The binder, an antibody Fv, covers a patch of a bacterial glyoxalase made of one face of a helix, a neighbouring strand and the loop that follows it.

Target sequence: MSGIVFFKTKELEELKEYYLKKVECKMWMDQGDCCILQNGNFLFGFCTRENVETQGMITFYYNEKGEVDRFYEKFRDTADEKPRDNPKYPIYHFFSKDPEGRIVEFQYFYNL

Starting binder: VH: EVTLKESGPALVKPTQTLTLTCTFSGFSLDTDILGFGWIRQPPGKALEWLANIYGSGYKHYNPSLKNRLTISKDTSKNQVVLTMTNMDPVDTATYYCARLDRGGFDVWGQGTMVTVSS VL: DIQMTQSPSSLSASVGDRVTITCLASEDVYDLLAWYQQKPGKAPKLLIYAADELDSGVPSRFSGSGSGTDYTLTISSLQPEDFATYYCQQQFRRPWTFGGGTKVEIK

The two are predicted to dock like this:
């Protein structure tokens, strides 16, 4: 059993391509005006609507520190800063934004 | 046993509007997960995707045929309908309806040949 | 539009032969690719979806492979009933384009 988080968008086709190409998600289900993407056991989706929902943050975490570095190299032109250790939490991470400005985080948990 | 059957005129004159009906048997449109599509094939040529309609009622159209196509569904009759305006002899083809499942068009009708001529 | 180029356009082979058909997309389609079989006078039949997933009831001699822009349908041991035209289709970006087809003829 699992759940799905949905966001409203006006840029469904661009978001679909971004998450498939840049984030390396898989297409779980294409419903036409909605799509559901998958990263590991995480399901999240976007639906075409009149309003756009960009609040919050989508975090992808990885079991290997080197995966965060690999994604940083893919996102070098759009990432806010280099990956770094967080001063409060035992994580190594960096941030970027999707085509509609949603915050996207790529992180590794130390001691997980 | 899931079946789909296309019905409509075999002959249409240029400029007329074509209306094709796809009737489903062996399942209900109320329980359709993804949707349905229309695909055509001119004699001796490759397949061309025309339109999809999804369970939500959302629709996609082939951009090259925009303004000419309308797809709709009638859940109570287990029917999907395609309307194509301003028919031309180049639109002569076999027209198929197909069920769209998660992986592709998994069940197809037998097809209906539509000839457009004077 | 994403162009789908199939090769060869036709081939002749004997029963028992291994047959490969290729489909080249003009850009990445992220494994959102299906293969269909069409016999003369009949509707297409889904064989493979998601690049490599066999549809229910399809004989195991059929297989799909590839990624990115390059995809392949393989028939490991050609049977008399496999005489048909084969089409690939991408479902990544509208319009959902088909390849031009590959006609397989039995010698």
């Amino acid at each position: 059993m699992s759940g799905i988080v949905f966001f409203k968008t006006k840029e469904l086709e661009e978001l679909k391509e971004y998450y498939l190409k840049k984030v390396e998600c898989k297409m779980w289900m294409d419903q036409g005006d909605c799509c559901i993407l998958q990263n590991g056991n995480f399901l999240f989706g976007f639906c075409t609507r009149e309003n756009v929902e960009t609040q919050g943050m989508i975090t992808f975490y990885y079991n290997e520190k080197g995966e965060v570095d690999r994604f940083y190299e893919k996102f070098r032109d759009t990432a806010d800063e280099k990956p770094r250790d967080n001063p409060k939490y035992p994580i190594y991470h960096f941030f970027s934004k999707d085509p509609e400005g949603r915050i996207v985080e790529f992180q590794y948990f130390y001691n997980l | 046993e899931v079946t789909l059957k296309e019905s409509g005129p075999a002959l249409v004159k240029p400029t007329q509007t074509l209306t094709l009906t796809c009737t489903f048997s062996g399942f209900s449109l109320d329980t359709d997960i993804l949707g349905f599509g229309w695909i055509r094939q001119p004699p001796g040529k490759a397949l061309e995707w025309l339109a999809n309609i999804y369970g939500s009622g959302y629709k996609h159209y082939n951009p090259s045929l925009k303004n000419r196509l309308t797809i709709s569904k009638d859940t109570s009759k287990n029917q999907v309908v395609l309307t194509m305006t301003n028919m031309d002899p180049v639109d002569t083809a076999t027209y198929y309806c197909a069920r769209l499942d998660r992986g592709g068009f998994d069940v197809w009708g037998q097809g209906t040949m539509v000839t457009v001529s004077s | 539009d994403i162009q789908m180029t199939q090769s060869p356009s036709s081939l002749s082979a004997s029963v028992g032969d291994r047959v490969t058909i290729t489909c080249l997309a003009s850009e990445d389609v992220y494994d959102l690719l299906a293969w269909y079989q069409q016999k003369p006078g009949k509707a297409p039949k889904l064989l493979i979806y998601a690049a490599d997933e066999l549809d229910s009831g399809v004989p195991s001699r059929f297989s799909g492979s590839g990624s990115g822009t390059d995809y392949t349908l393989t028939i490991s041991s050609l049977q008399p009933e496999d005489f048909a035209t084969y089409y690939c289709q991408q479902q990544f970006r509208r319009p959902w384009t088909f390849g031009g087809g590959t006609k397989v003829e039995i010698k």

Numbering runs sequentially along each chain, and binder residues are marked heavy or light. Initially the light chain meets target K16, E17, L20 and K21 in the helix and M27 in the strand. The heavy chain covers target W28 and M29 in the strand and Q31, G32 and D33 in the loop.

Nothing here is measured in a laboratory: every structure and every effect is a computed prediction. Each variant is compared with the parent sequence, meaning the best design so far.

## Heavy D106S

The substitution D106S replaces an aspartate in heavy CDR3 that has no lasting contact with the target. It is predicted to improve binding. The serine makes no lasting contact either, so the contacts do not explain the gain. D106S enters the parent sequence.

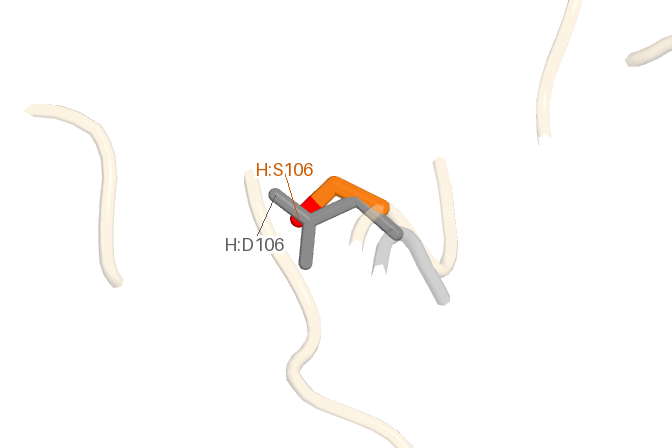
Heavy D106S, with the old side chain gray and the new one orange; target residues, blue in the close-ups, are too distant to appear here. These views use one predicted model apiece and draw its polar contacts as dashes; only those that persist from model to model count as bonds in the text.

## Light F92M

Light F92, in CDR3, lies against target E17 and L20. Relative to the parent sequence, F92M makes the antibody an equivalent binder in the prediction. Methionine keeps only the L20 contact, while light Y30 gains a hydrogen bond to target E17, which may compensate. The substitution is not kept.

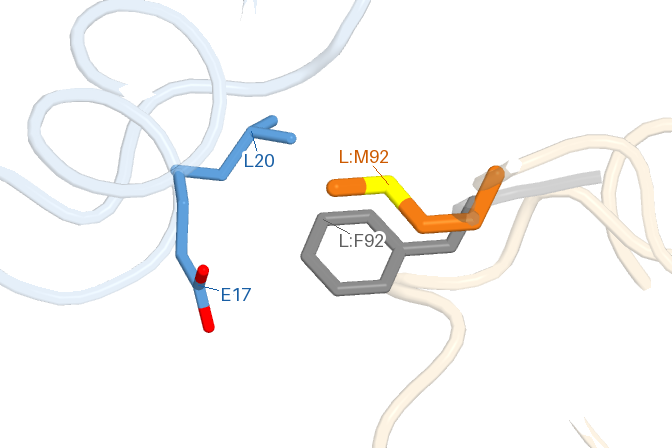
Light F92M beside target E17 and L20.

## Light Y30A

Light Y30, in CDR1, rests on target L20 and K21. Carrying Y30A, the antibody is predicted to be a stronger binder than the parent sequence.

Alanine only grazes L20, but target K21 gains other partners: light F92 touches it, and light D28 both touches it and forms a backbone hydrogen bond with it. Removing the bulky ring probably lets these neighbours settle against the helix. Y30A is carried forward.

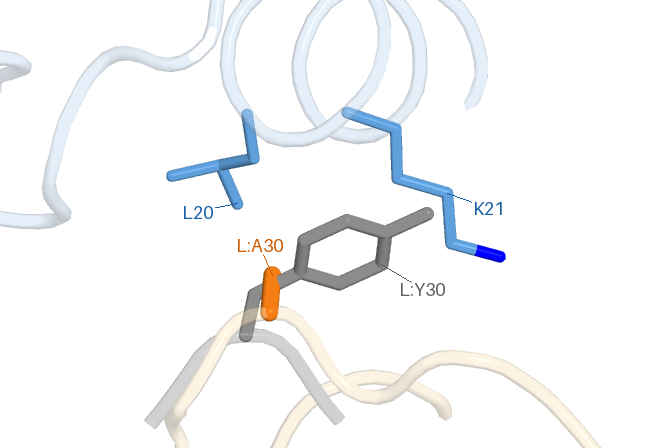
Light Y30A beside target L20 and K21.

## Light L32I

Light L32, in CDR1, contacts target M27. Setting L32I against the parent sequence gives a tie in predicted binding. Isoleucine keeps M27 and also reaches target L20, so either aliphatic side chain seems to suit this hydrophobic spot between helix and strand. Leucine stays.

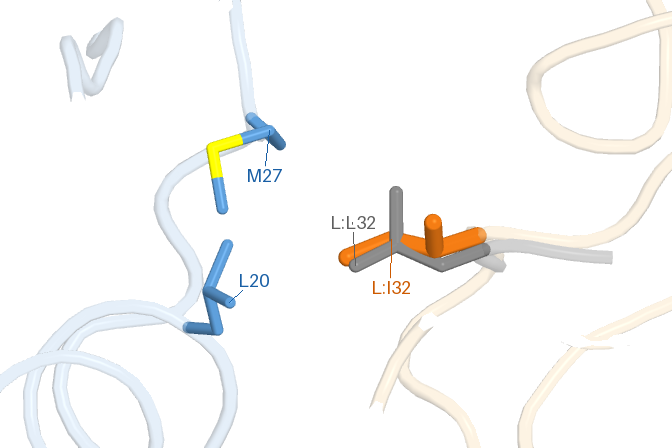
Light L32I with target L20 and M27.

## Heavy R102K

Heavy R102, in CDR3, hydrogen bonds to the backbone of target W28 and leans on M29. R102K is expected to bind about as well as the parent sequence. Lysine loses the hydrogen bond but lies along both W28 and M29, perhaps trading a polar interaction for nonpolar contact of similar worth. Arginine is retained.

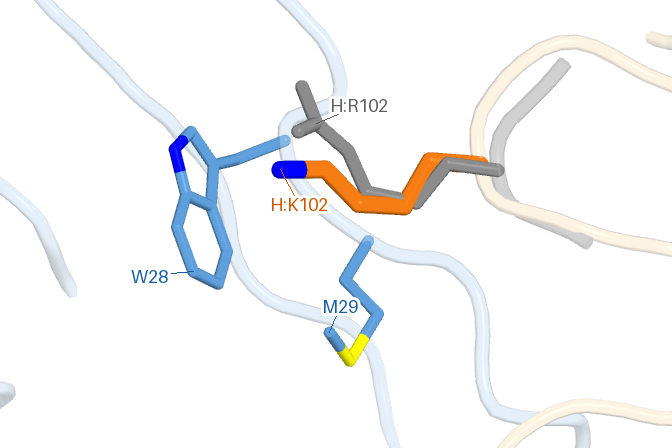
Heavy R102K with target W28 and M29.

## Light D28E

Light D28, in CDR1, touches target K21 and shares a backbone hydrogen bond with it. If the binder takes on D28E, its modelled engagement with the target is preserved. The longer glutamate scarcely meets K21, but light F92 gains a backbone hydrogen bond to target K16, which may offset the loss. The parent sequence keeps aspartate.

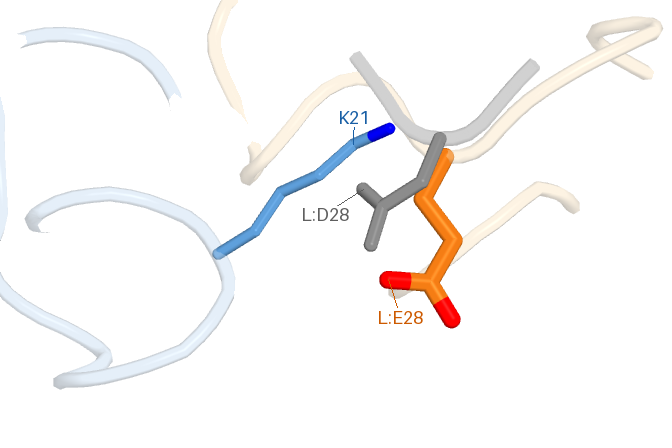
Light D28E near target K21.

## Heavy Y54L

Heavy Y54, in CDR2, lies over Q31 and G32 of the target loop. Y54L greatly weakens predicted binding. The variant cannot be placed reliably on the target, so its contacts are unknown. Glycine leaves the loop backbone exposed, and a flat ring plausibly covers that surface better than a branched side chain. Tyrosine stays.

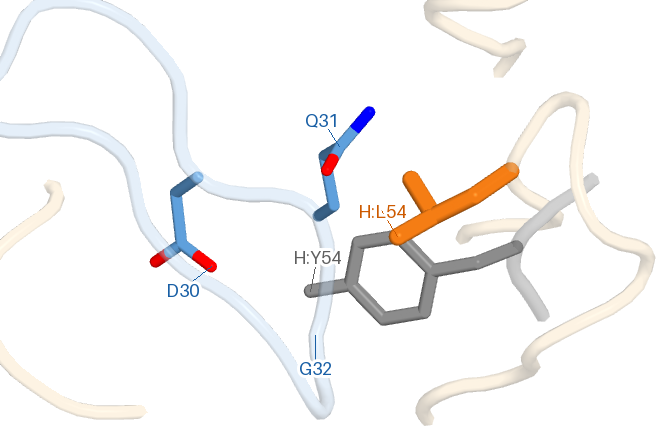
Heavy Y54L with target D30, Q31 and G32.

## Light F92L

In the current parent sequence, light F92 touches target E17, L20 and K21. F92L makes the antibody a better binder in the prediction.

Leucine keeps the E17 contact and forms a backbone hydrogen bond to target K16, and light R94 no longer sits close to the like charge of K16. A compact, branched side chain may seat this loop better on the helix, whereas the unbranched methionine brought no gain in an earlier background. F92L joins the parent sequence.

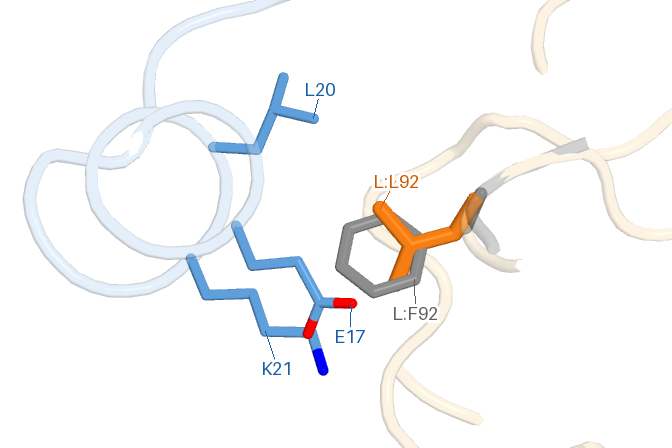
Light F92L with target E17, L20 and K21.

## Light R94T

Light R94, in CDR3, now forms a salt bridge with E13 of the target helix. Carrying R94T, the binder is expected to be much like the parent sequence in strength. Threonine has no stable target contact, while heavy R102 gains contact with target W28. The salt bridge seems dispensable, as ion pairs exposed to water often are. The substitution is not adopted.

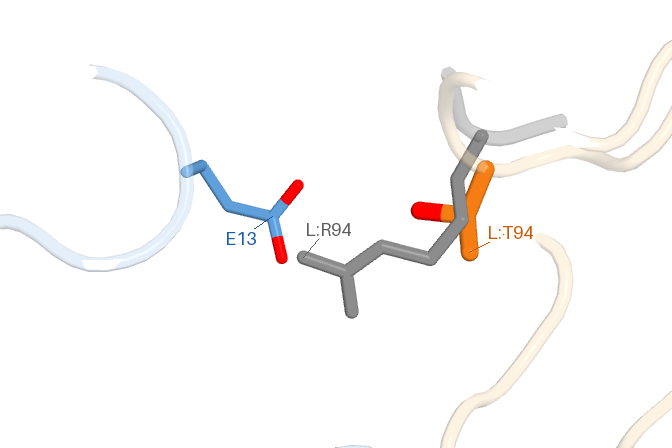
Light R94T near target E13.

## Heavy H60Q

Heavy H60, in CDR2, sits against target G32. Between H60Q and the parent sequence, computed binding is a draw. Glutamine only brushes G32, light A30 moves onto target L20, and the salt bridge from light R94 to target E13 disappears. Histidine's contact therefore appears minor or replaceable. The parent sequence is unchanged.

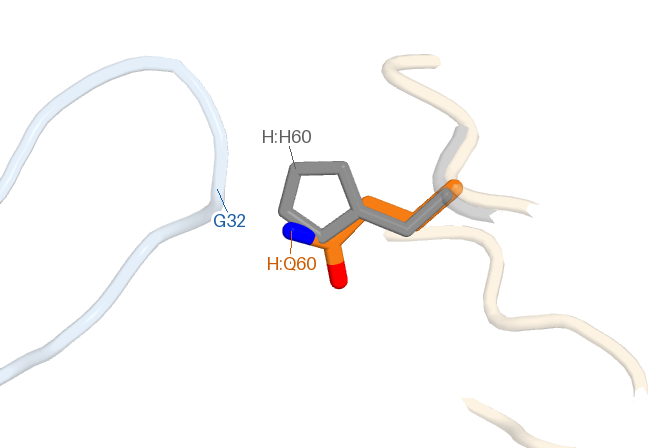
Heavy H60Q near target G32.

## Light L92K

Light L92 touches target E17 and makes a backbone hydrogen bond to K16. Relative to the parent sequence, L92K is predicted to bind far worse.

Lysine forms a salt bridge with E17, but the bond to K16 is lost, as is the backbone hydrogen bond between light D28 and target K21. The ion pair probably cannot repay those losses and the cost of stripping water from a charged group. Leucine remains.

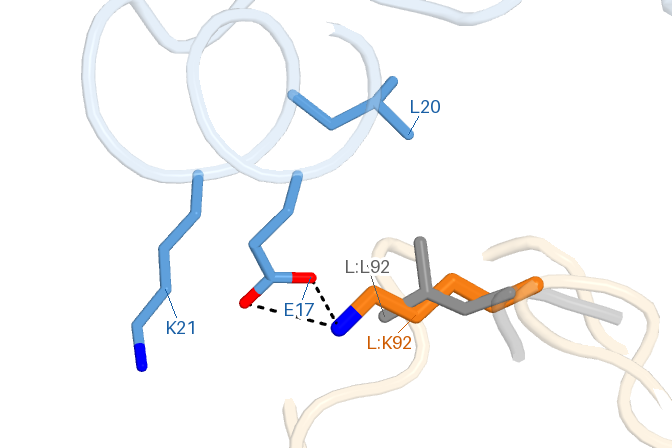
Light L92K with target E17, L20 and K21.

## Heavy Y54L alongside light L92

Heavy Y54 still covers target Q31 and G32, and Y54L is now made in a parent sequence containing light L92. With this substitution, modelled engagement is severely impaired. Leucine does touch both Q31 and G32, so the list of partners does not explain the loss; the broad face of the ring may be what matters. Tyrosine is kept.

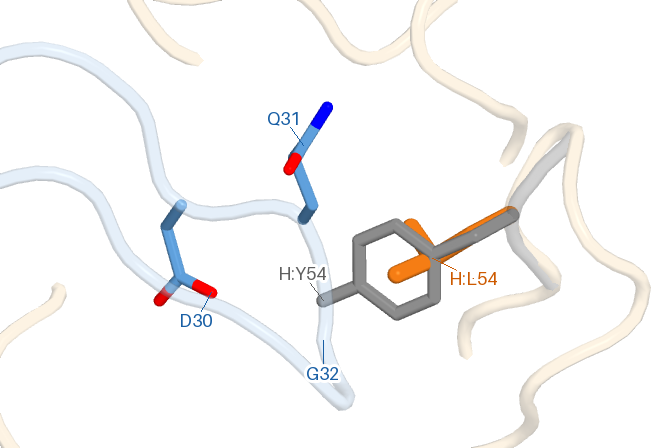
Heavy Y54L beside target D30, Q31 and G32.

## Light L92D

L92D places an acid where light L92 contacts target E17 and bonds through the backbone to K16. It weakens predicted binding. Aspartate forms a salt bridge with target K21, but it sits near the like charge of E17 and lacks the K16 bond. Both charges fare worse here despite finding a partner, which suggests that the position needs a nonpolar side chain. The variant is dropped.

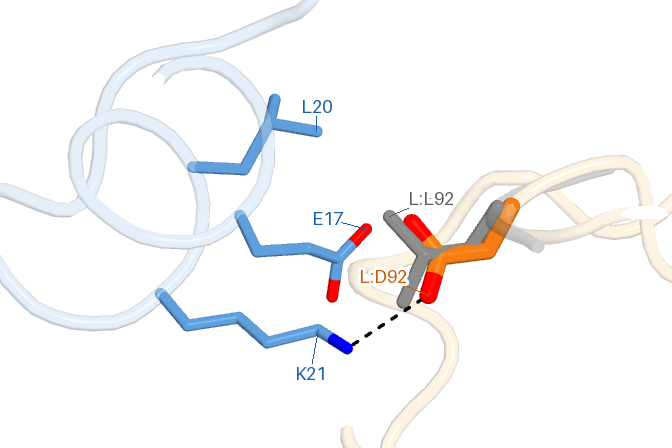
Light L92D with target E17, L20 and K21.

## Heavy Y54W

Y54W enlarges the ring with which heavy Y54 covers target Q31 and G32. It yields a binder predicted to be equivalent to the parent sequence. Tryptophan keeps both contacts and adds target D30. Taken with the leucine variants, this suggests that an aromatic face matters, while extra size adds little. Tyrosine stays.

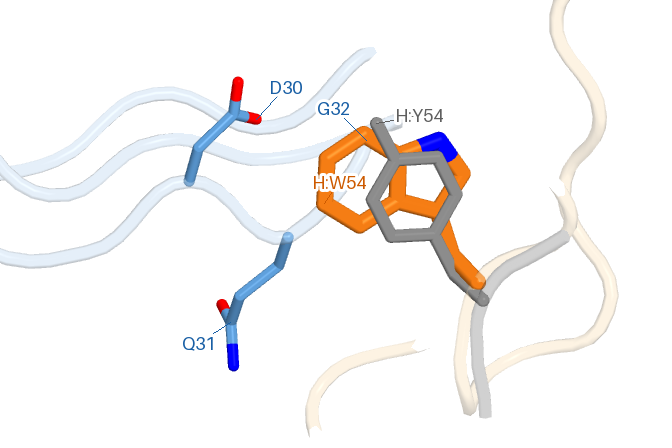
Heavy Y54W with target D30, Q31 and G32.

## Light A30Y

Light A30 only skims target L20 and K21, and A30Y restores the original tyrosine. Carrying it, the antibody is predicted to be a much weaker binder than the parent sequence. The ring again rests on L20 and K21, while light D28 loses both its contact and its backbone hydrogen bond with K21. This supports the inference that a bulky residue here displaces a more useful interaction. Alanine is retained.

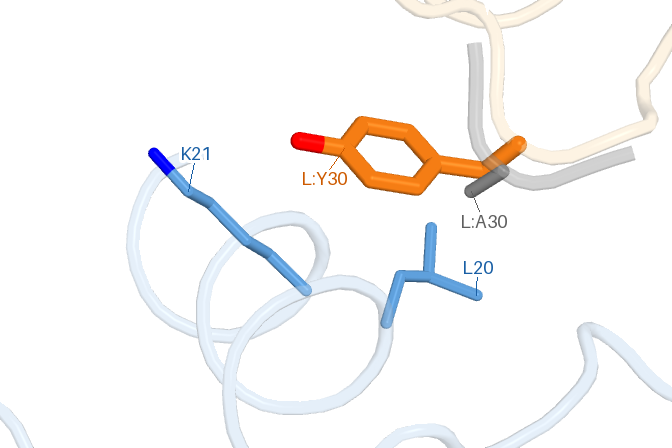
Light A30Y beside target L20 and K21.

## What this target wants from a binder

The best design carries heavy D106S, light Y30A and light F92L. It is predicted to bind far better than the starting binder, with moderate confidence in the modelled interface.

Final binder: VH: EVTLKESGPALVKPTQTLTLTCTFSGFSLDTDILGFGWIRQPPGKALEWLANIYGSGYKHYNPSLKNRLTISKDTSKNQVVLTMTNMDPVDTATYYCARLDRGGFSVWGQGTMVTVSS VL: DIQMTQSPSSLSASVGDRVTITCLASEDVADLLAWYQQKPGKAPKLLIYAADELDSGVPSRFSGSGSGTDYTLTISSLQPEDFATYYCQQQLRRPWTFGGGTKVEIK

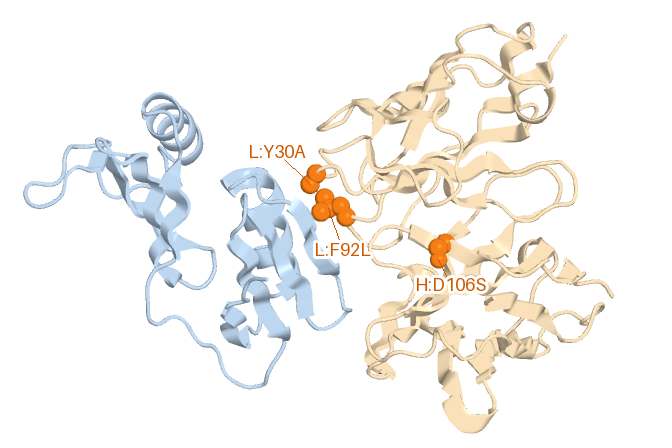
The whole final complex, with the target pale blue, the binder pale orange and the side chains that differ from the start as orange spheres.

On the target loop, the predictions favor an aromatic residue at heavy 54, either tyrosine or tryptophan, with heavy Y58 and the more tolerant heavy 60 alongside. On the strand, they accept arginine or lysine at heavy 102 and leucine or isoleucine at light 32.

On the helix, they favor a small residue at light 30 and leucine at light 92, which together allow backbone hydrogen bonds to target K21 and K16. Light R93 pairs with target E17, though its contribution is untested, and the salt bridge of light R94 appears optional. Serine is preferred to aspartate at heavy 106, for reasons the contacts do not reveal.

The predictions argue against leucine at heavy 54, tyrosine at light 30 and a charge of either sign at light 92, even when that charge can form a salt bridge.